The binder covered a largely helical surface of a choline/ethanolamine kinase from Eumalacostraca: a strip of leucine, valine and alanine side chains with acidic residues at both ends, bordered by short strands and loops. The binder was a 64-residue minibinder with a proline-rich N-terminal loop and two helices.

Target sequence: MATSNTAVFLQDEITCEMRDRAYRICRDYLHGAWKLITPHEMVIKQISGGLSNLLYYCALPASNPPKATEPSEVLLRIYGQVHGEDALESVLAESVIFALLSERRLGPRLYGVFPGGRLEQFISSE

Starting binder: PPPIPLYGLSSAARFRVLFLQVEAMIAEAERKGGLSPRVRRRFARLKETMQLIDEELAREEARQ

Here is the predicted structure of the unmutated complex.
């Protein structure tokens, strides 16, 4: 029990600024219920990410379920500190590959692309 | 500039939105300068790849 929050999740890992940013991205790129919720209603949790990415789980609250075909939960991928031109090239090349795989249904769906990150389907094992 | 959501777009249009974003980021990096020859070559290769994808998707739509 000693490690449940300290190694993977921090209690206050989501700042007000990050919640607001994530909300605006979800509202701007998704439809239906995502246009209707407030920032405080959106469920957001930080996930253990990759080496250079920040990963956030974002979901509709139970009180405002999907109205149509929008996803009820998504993964927000924020490219972390891009450390030089090699890192930038790698991120951009990976984004093109990700989109190709997504269109071929060989990877998560792509919901939006913006400077500094992308919004994609959250894949749950359940 | 306002975000361009991908829902409701065809495959060709979705890639066009992605490619505009990628090209803008490459252009900004090139404008700032200081890129190594290796990175410049990799950006050029990526732009070629994006162009080929764009052309293939356009041909696919025309065959519809």
């Amino acid at each position: 029990m000693a490690t449940s929050n300290t190694a993977v999740f921090l209690q206050d890992e989501i700042t007000c600024e990050m919640r607001d940013r994530a909300y605006r991205i979800c509202r701007d790129y998704l439809h239906g219920a995502w246009k209707l919720i407030t920032p405080h209603e959106m469920v957001i949790k930080q996930i253990s990410g990759g080496l250079s990415n920040l990963l956030y789980y974002c979901a509709l609250p139970a009180s405002n379920p999907p109205k149509a075909t929008e996803p009820s939960e998504v993964l927000l991928r924020i490219y972390g500190q891009v450390h030089g031109e090699d890192a930038l090239e790698s991120v951009l090349a990976e984004s093109v590959i990700f989109a190709l795989l997504s269109e071929r249904r060989l990877g998560p769906r792509l919901y939006g692309v913006f400077p500094g990150g992308r919004l994609e389907q959250f894949i749950s094992s359940e | 500039p306002p975000p361009i959501p991908l829902y409701g777009l065809s495959s060709a249009a979705r890639f066009r939105v992605l490619f505009l974003q990628v090209e803008a980021m490459i252009a900004e990096a090139e404008r700032k300068g200081g890129l190594s020859p290796r990175v410049r070559r990799r950006f050029a290769r990526l732009k070629e790849t994006m162009q080929l994808i764009d052309e293939e998707l356009a041909r696919e739509e025309a065959r519809q």

All structures and outcomes here came from computational prediction, not measurement, and real binding may differ. Each mutant carried substitutions in the binder and was compared with the baseline, meaning the best design up to that point.

### Mutant 1

With p.Pro3Tyr and p.Leu46Ile, the design was a far poorer predicted binder. Pro3 in the loop had rested on target Asp28 and Tyr29, and Leu46 in helix 2 on target Leu92, Ala93 and Val96. The mutant could not be placed reliably on the target. A looser loop or an awkward beta-branched isoleucine might have been responsible.

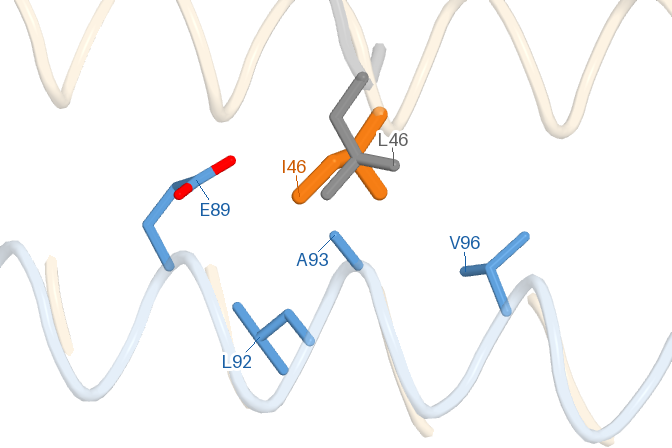
The p.Leu46Ile site, with the old side chain in gray, the new one in orange, and target Glu89, Leu92, Ala93 and Val96 in blue. These views use one predicted model apiece and draw its polar contacts as dashes; some don't hold up in repeat predictions, and the text doesn't count them.

### Mutant 2

The p.Pro3Thr and p.Phe15Tyr mutant was predicted to bind much more weakly. Phe15 in helix 1 had lain against target Ala99, Leu100 and Glu103. No dependable complex emerged, but burying a hydroxyl there could be costly, as could losing the rigid proline beside target Tyr29.

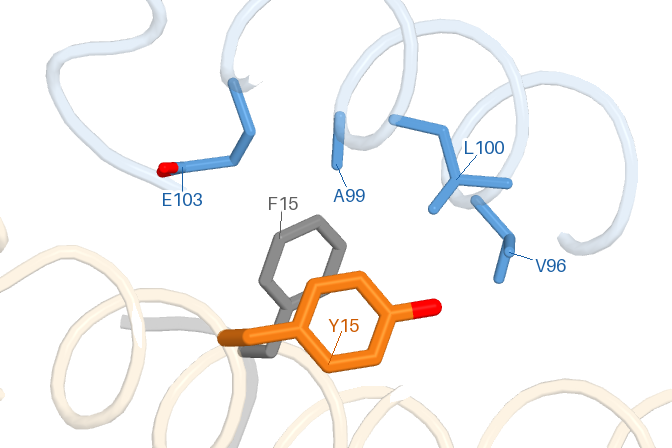
The p.Phe15Tyr site with target Val96, Ala99, Leu100 and Glu103.

### Mutant 3

Combining p.Arg38Lys and p.Phe43Ile left predicted binding about the same, and neither was kept. Lys38 did not retain the arginine's salt bridge to target Asp86. Phe43 had covered target Leu88, Glu89 and Leu92, whereas Ile43 only grazed Glu89. The contacts did not explain why these losses were tolerated.

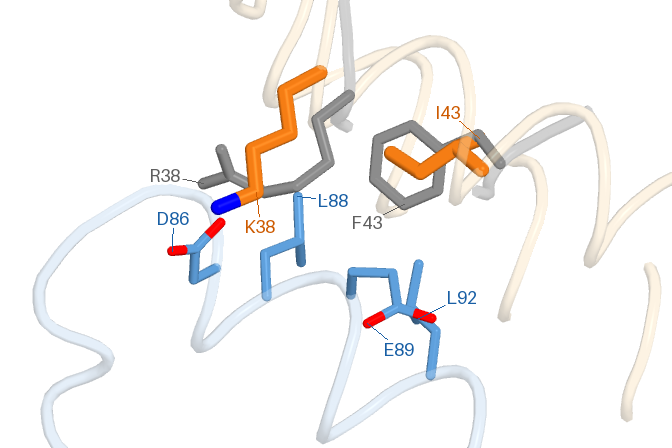
The p.Phe43Ile and p.Arg38Lys sites with target Asp86, Leu88, Glu89 and Leu92.

### Mutant 4

On its own, p.Ile26Gln made a far poorer predicted binder. Ile26 in helix 1 had packed against target Leu92, and the mutant had no well-defined position on the target. A polar amide was probably a poor partner for that leucine, which offers no side-chain hydrogen bonds.

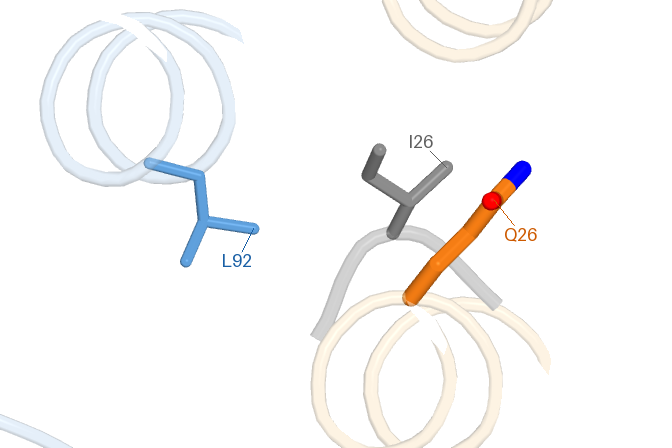
The p.Ile26Gln site with target Leu92.

### Mutant 5

After p.Phe15Trp and p.Arg42Lys, the design was predicted to bind more weakly. Trp15 kept target Ala99 and Leu100 but traded Glu103 for Val96, while Lys42 touched target Glu89 as arginine had. Binder Arg14 lost its hydrogen bond to the target Leu110 backbone, and binder Gln21 left target Pro115. The larger indole may have nudged helix 1.

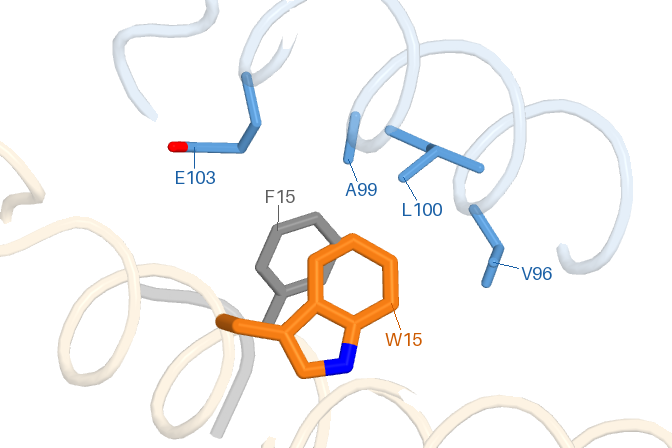
The p.Phe15Trp site with target Val96, Ala99, Leu100 and Glu103.

### Mutant 6

The pair p.Leu18Tyr and p.Met50Ile gave a much poorer predicted binder. Both original residues had touched target Val96, and Leu18 also reached target Val113. The new arrangement was too uncertain to read. A hydroxyl in this nonpolar patch and beta-branching in helix 2 were both plausible costs.

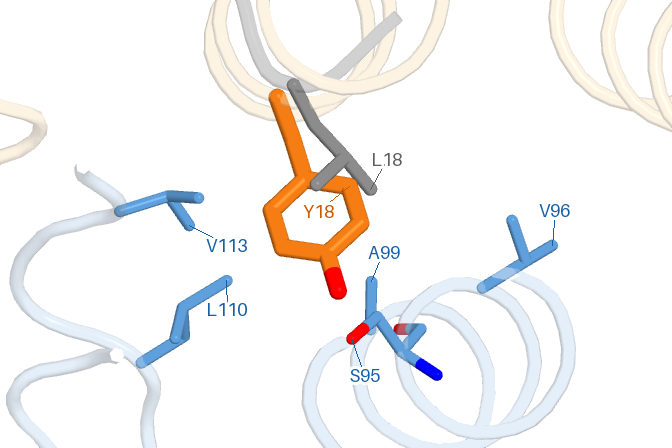
The p.Leu18Tyr site with target Ser95, Val96, Ala99, Leu110 and Val113.

### Mutant 7

Carrying p.Phe19Tyr and p.Leu46Tyr, the design was predicted to bind far more weakly. Phe19 had made no consistent target contact, whereas Leu46 had fitted against target Leu92, Ala93 and Val96. Crowding by Tyr46 seemed the likelier cause, though there was no trustworthy complex to confirm it.

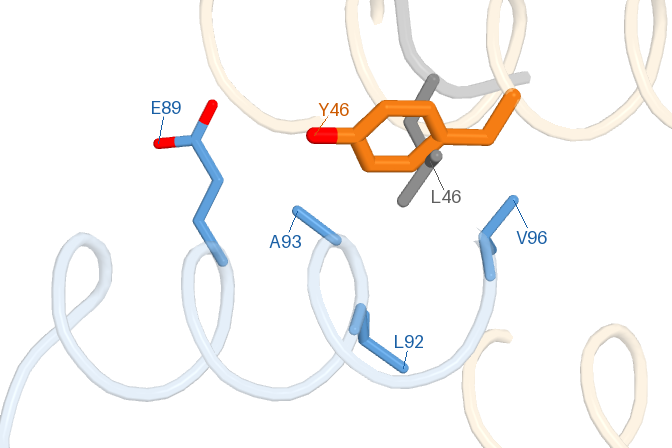
The p.Leu46Tyr site with target Glu89, Leu92, Ala93 and Val96.

### Mutant 8

Together, p.Arg42Gln and p.Phe43Ile produced a far poorer predicted binder. Both old side chains had met target Glu89, and the new ones could not be located with confidence. Since Ile43 was tolerated in mutant 3, suspicion fell on removing a positive charge near this acidic patch, although Gln42 was not tested alone.

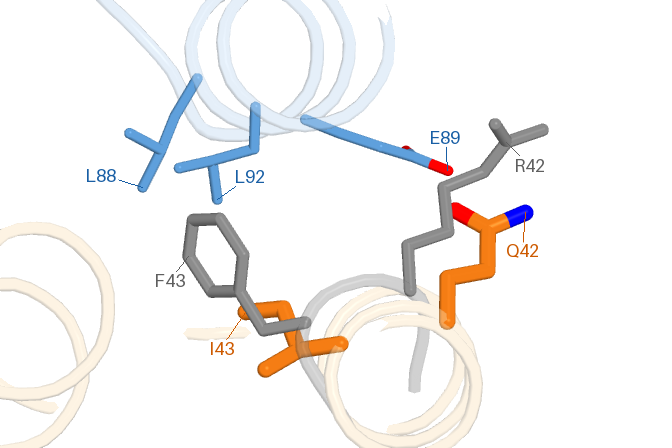
The p.Phe43Ile and p.Arg42Gln sites with target Leu88, Glu89 and Leu92.

### Mutant 9

The mutant with p.Pro3Phe and p.Ile4Leu was predicted to bind much more weakly. Pro3 had sat on target Asp28 and Tyr29, with Ile4 just brushing the latter, and no clear binding mode remained. Extra hydrophobic bulk apparently could not replace the original loop's shape.

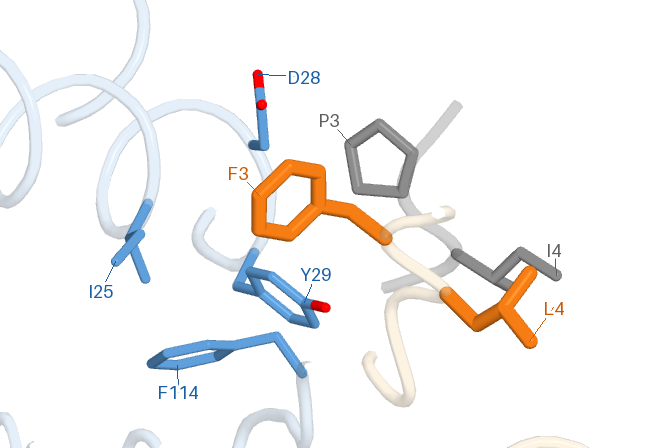
The p.Pro3Phe and p.Ile4Leu sites with target Ile25, Asp28, Tyr29 and Phe114.

### Mutant 10

Introducing p.Pro3Lys and p.Arg38Tyr made a far poorer predicted binder. This removed the proline beside target Tyr29 and the charge paired with target Asp86, leaving the placement uncertain. That salt bridge had been dispensable in mutant 3, which pointed toward the proline without excluding a penalty from Tyr38.

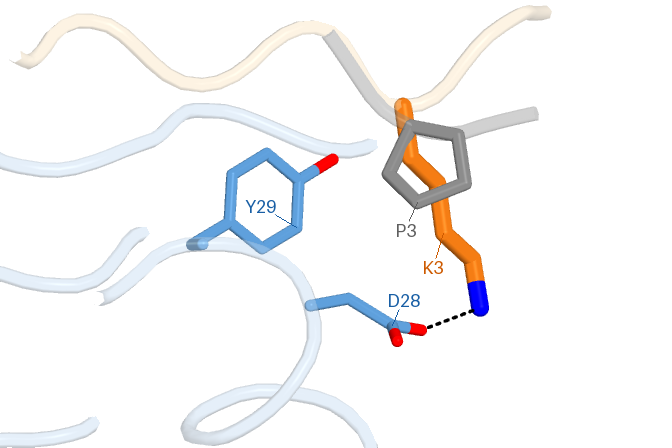
The p.Pro3Lys site with target Asp28 and Tyr29.

### Mutant 11

On its own, p.Arg42Lys gave a better predicted binder and became the baseline. Lys42 kept the contact with target Glu89 and added a salt bridge to target Asp86, perhaps because the shorter side chain positioned its charge better. Binder Arg14 again lost its hydrogen bond to target Leu110, so that loss alone was unlikely to explain mutant 5. The comparison implicated Trp15 in that setback.

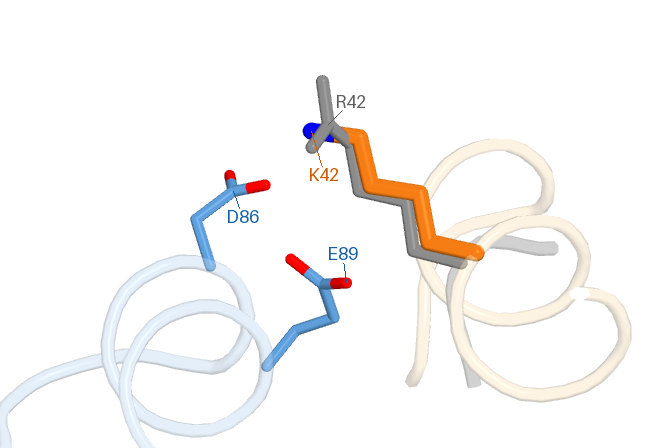
The p.Arg42Lys site with target Asp86 and Glu89.

### Mutant 12

With p.Phe19Leu and p.Val39Lys added, the design was predicted to bind far more weakly. In this baseline, Phe19 touched target Val96 and Val39 touched target Glu85. Lysine might have been expected to suit those acidic surroundings, but no reliable complex formed, and the old contacts did not explain the drop.

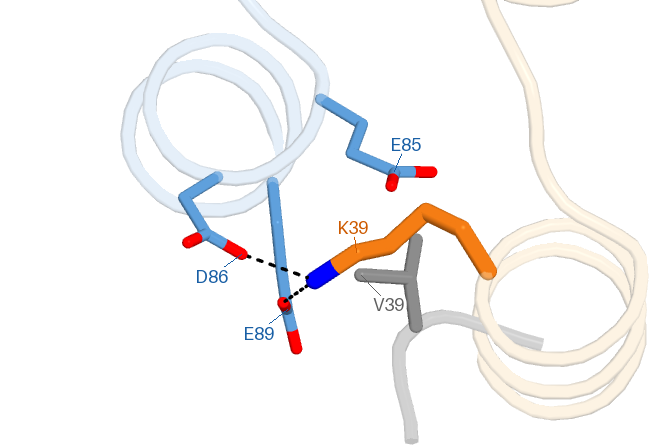
The p.Val39Lys site with target Glu85, Asp86 and Glu89.

### Mutant 13

The p.Leu18Phe and p.Val39Met mutant was predicted to bind more tightly, and both substitutions were kept. Where the baseline's Leu18 touched only target Val113, Phe18 also covered Ser95, Val96 and Ala99. Met39 extended beyond target Glu85 to Asp86 and Glu89. Binder Glu60 gained a salt bridge to target Arg104, while binder Phe15 lost some packing.

Either larger side chain could have helped by filling space. Phenylalanine's fit also suggested that ring size alone had not been the problem in mutant 6.

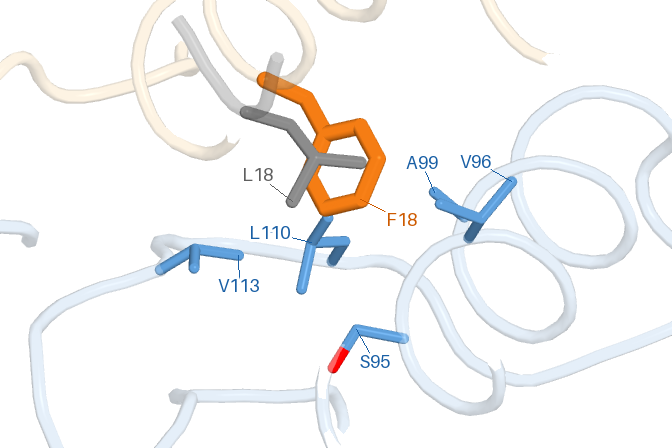
The p.Leu18Phe site with target Ser95, Val96, Ala99, Leu110 and Val113.

### Mutant 14

Adding p.Ala29Arg and p.Met50Leu yielded a better predicted binder, which became the baseline. Ala29 had scarcely reached target Leu88, whereas Arg29 lay against it and Gly84, suggesting a use for arginine's length. Leu50 preserved methionine's contact with target Val96. Binder Phe15, Lys42 and Leu46 each lost some packing, and neither substitution could be credited separately.

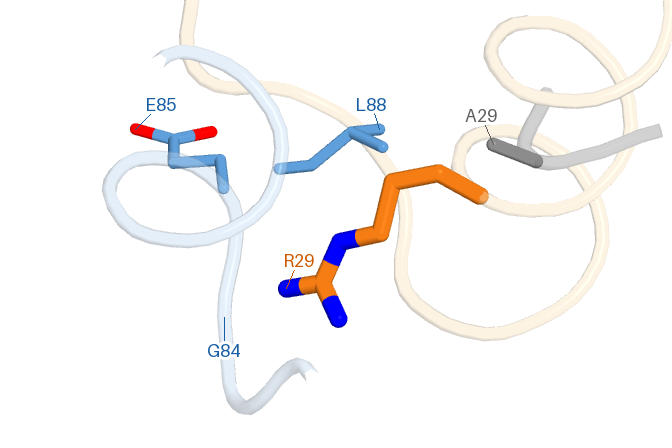
The p.Ala29Arg site with target Gly84, Glu85 and Leu88.

### Mutant 15

After p.Phe19Lys and p.Leu52Ala, the design was predicted to bind more tightly, and both were carried forward. Neither position consistently touched the target before or after, so direct contacts offered no explanation. The helices may have settled differently: binder Phe15, Phe18 and Met25 gained target Ala99, Leu110 and Val113, respectively, while binder Ile26 and Phe43 drew away from target Leu92.

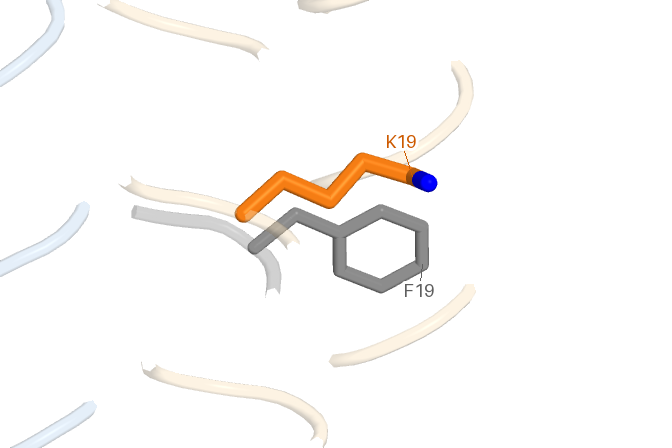
The p.Phe19Lys site, with no target residue near enough to be drawn.

### Mutant 16

The pair p.Tyr7Glu and p.Arg14Lys made a poorer predicted binder. Tyr7 had packed against target Tyr29, Leu30 and His31, whereas Glu7 turned to target Tyr111 and formed a salt bridge with Arg109. Lys14 still touched target Glu103 but lost the salt bridge and sat near the like charge of target Arg109. These costs may have outweighed the new ion pair.

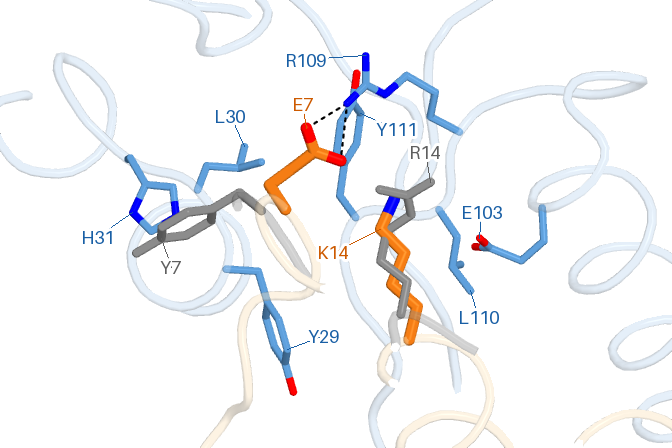
The p.Tyr7Glu and p.Arg14Lys sites with target Tyr29, Leu30, His31, Glu103, Arg109 and Tyr111.

### Mutant 17

With p.Tyr7Gln and p.Arg29Lys, predicted binding was essentially unchanged, so the baseline stood. Gln7 replaced aromatic packing with hydrogen bonds, from its backbone to target His31 and from its side chain to the target Thr69 backbone. Lys29 lay on target Leu88 as arginine had. The exchanges appeared roughly even.

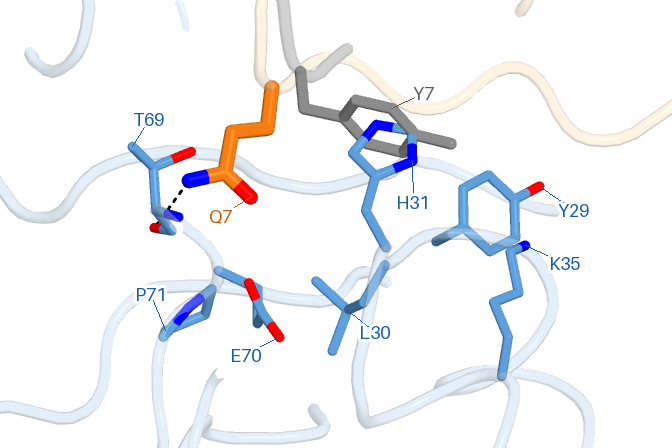
The p.Tyr7Gln site with target Tyr29, Leu30, His31 and Thr69.

### Mutant 18

Combining p.Tyr7Leu and p.Phe15Trp gave a comparable predicted binder, and neither was adopted. Leu7 kept target Leu30 but exchanged Tyr29 and His31 for Glu70, Pro71 and Tyr111. Trp15 spread beyond target Ala99 to Val96, Leu100 and Glu103, while binder Leu57 lost its contact with that glutamate. The altered baseline or Leu7 may have offset the tryptophan penalty seen earlier.

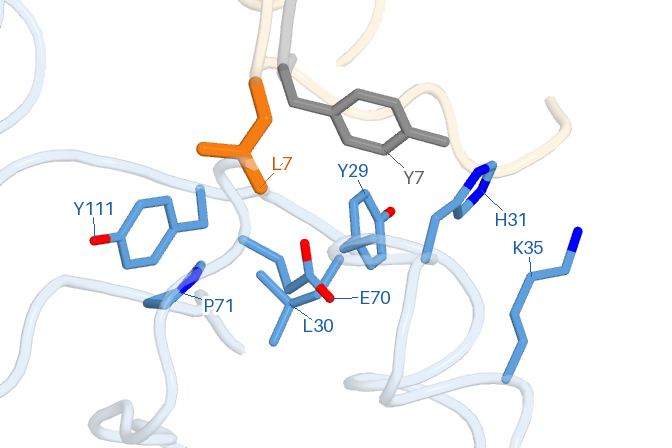
The p.Tyr7Leu site with target Tyr29, Leu30, His31, Glu70, Pro71 and Tyr111.

### The resulting design

The best design overall was mutant 15: PPPIPLYGLSSAARFRVFKLQVEAMIAERERKGGLSPRMRRKFARLKETLQAIDEELAREEARQ

It carried p.Leu18Phe, p.Phe19Lys, p.Ala29Arg, p.Val39Met, p.Arg42Lys, p.Met50Leu and p.Leu52Ala. It was a far better predicted binder than the start, with a confidently modelled interface.

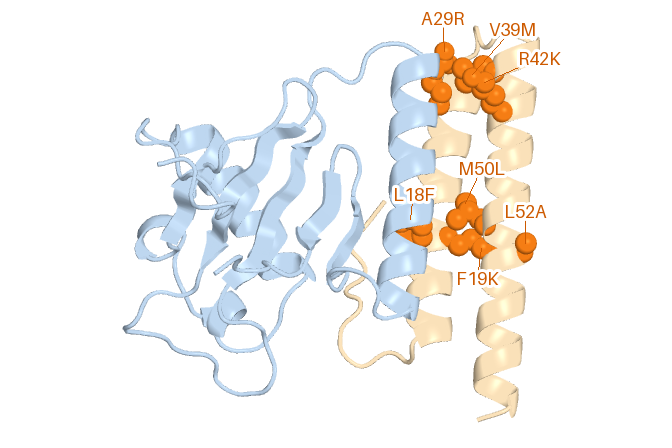
The whole final complex, with the target in pale blue, the binder in pale orange and the side chains that differ from the start as orange spheres.

The predictions favored a nonpolar center against the target's Leu92 to Leu100 stretch and neighboring Val113. Binder Phe15, Phe18, Val22 and Met25 supplied this from helix 1, and Leu46, Leu50 and Ile53 from helix 2. Around it they favored complementary charges: binder Arg14 with target Glu103, binder Glu60 with target Arg104, and binder Lys42 near target Asp86 and Glu89. Lys42 was the only isolated improvement, although its salt bridge was absent from the final model. Long side chains at binder positions 29 (arginine or lysine) and 39 (methionine) suited the edge.

In the binder's loop, the predictions favored keeping Pro3 against target Asp28 and Tyr29: every replacement fared far worse, though always alongside another substitution. Position 7 appeared more permissive, accepting glutamine or leucine.

The clearest thing to avoid in the binder was glutamine at position 26, and tryptophan at 15 brought no predicted gain. With less certainty, because they came in pairs, the predictions also disfavored tyrosine at 15, 18 or 46, isoleucine at 46 or 50, lysine at 14 or 39, glutamate at 7 and glutamine at 42.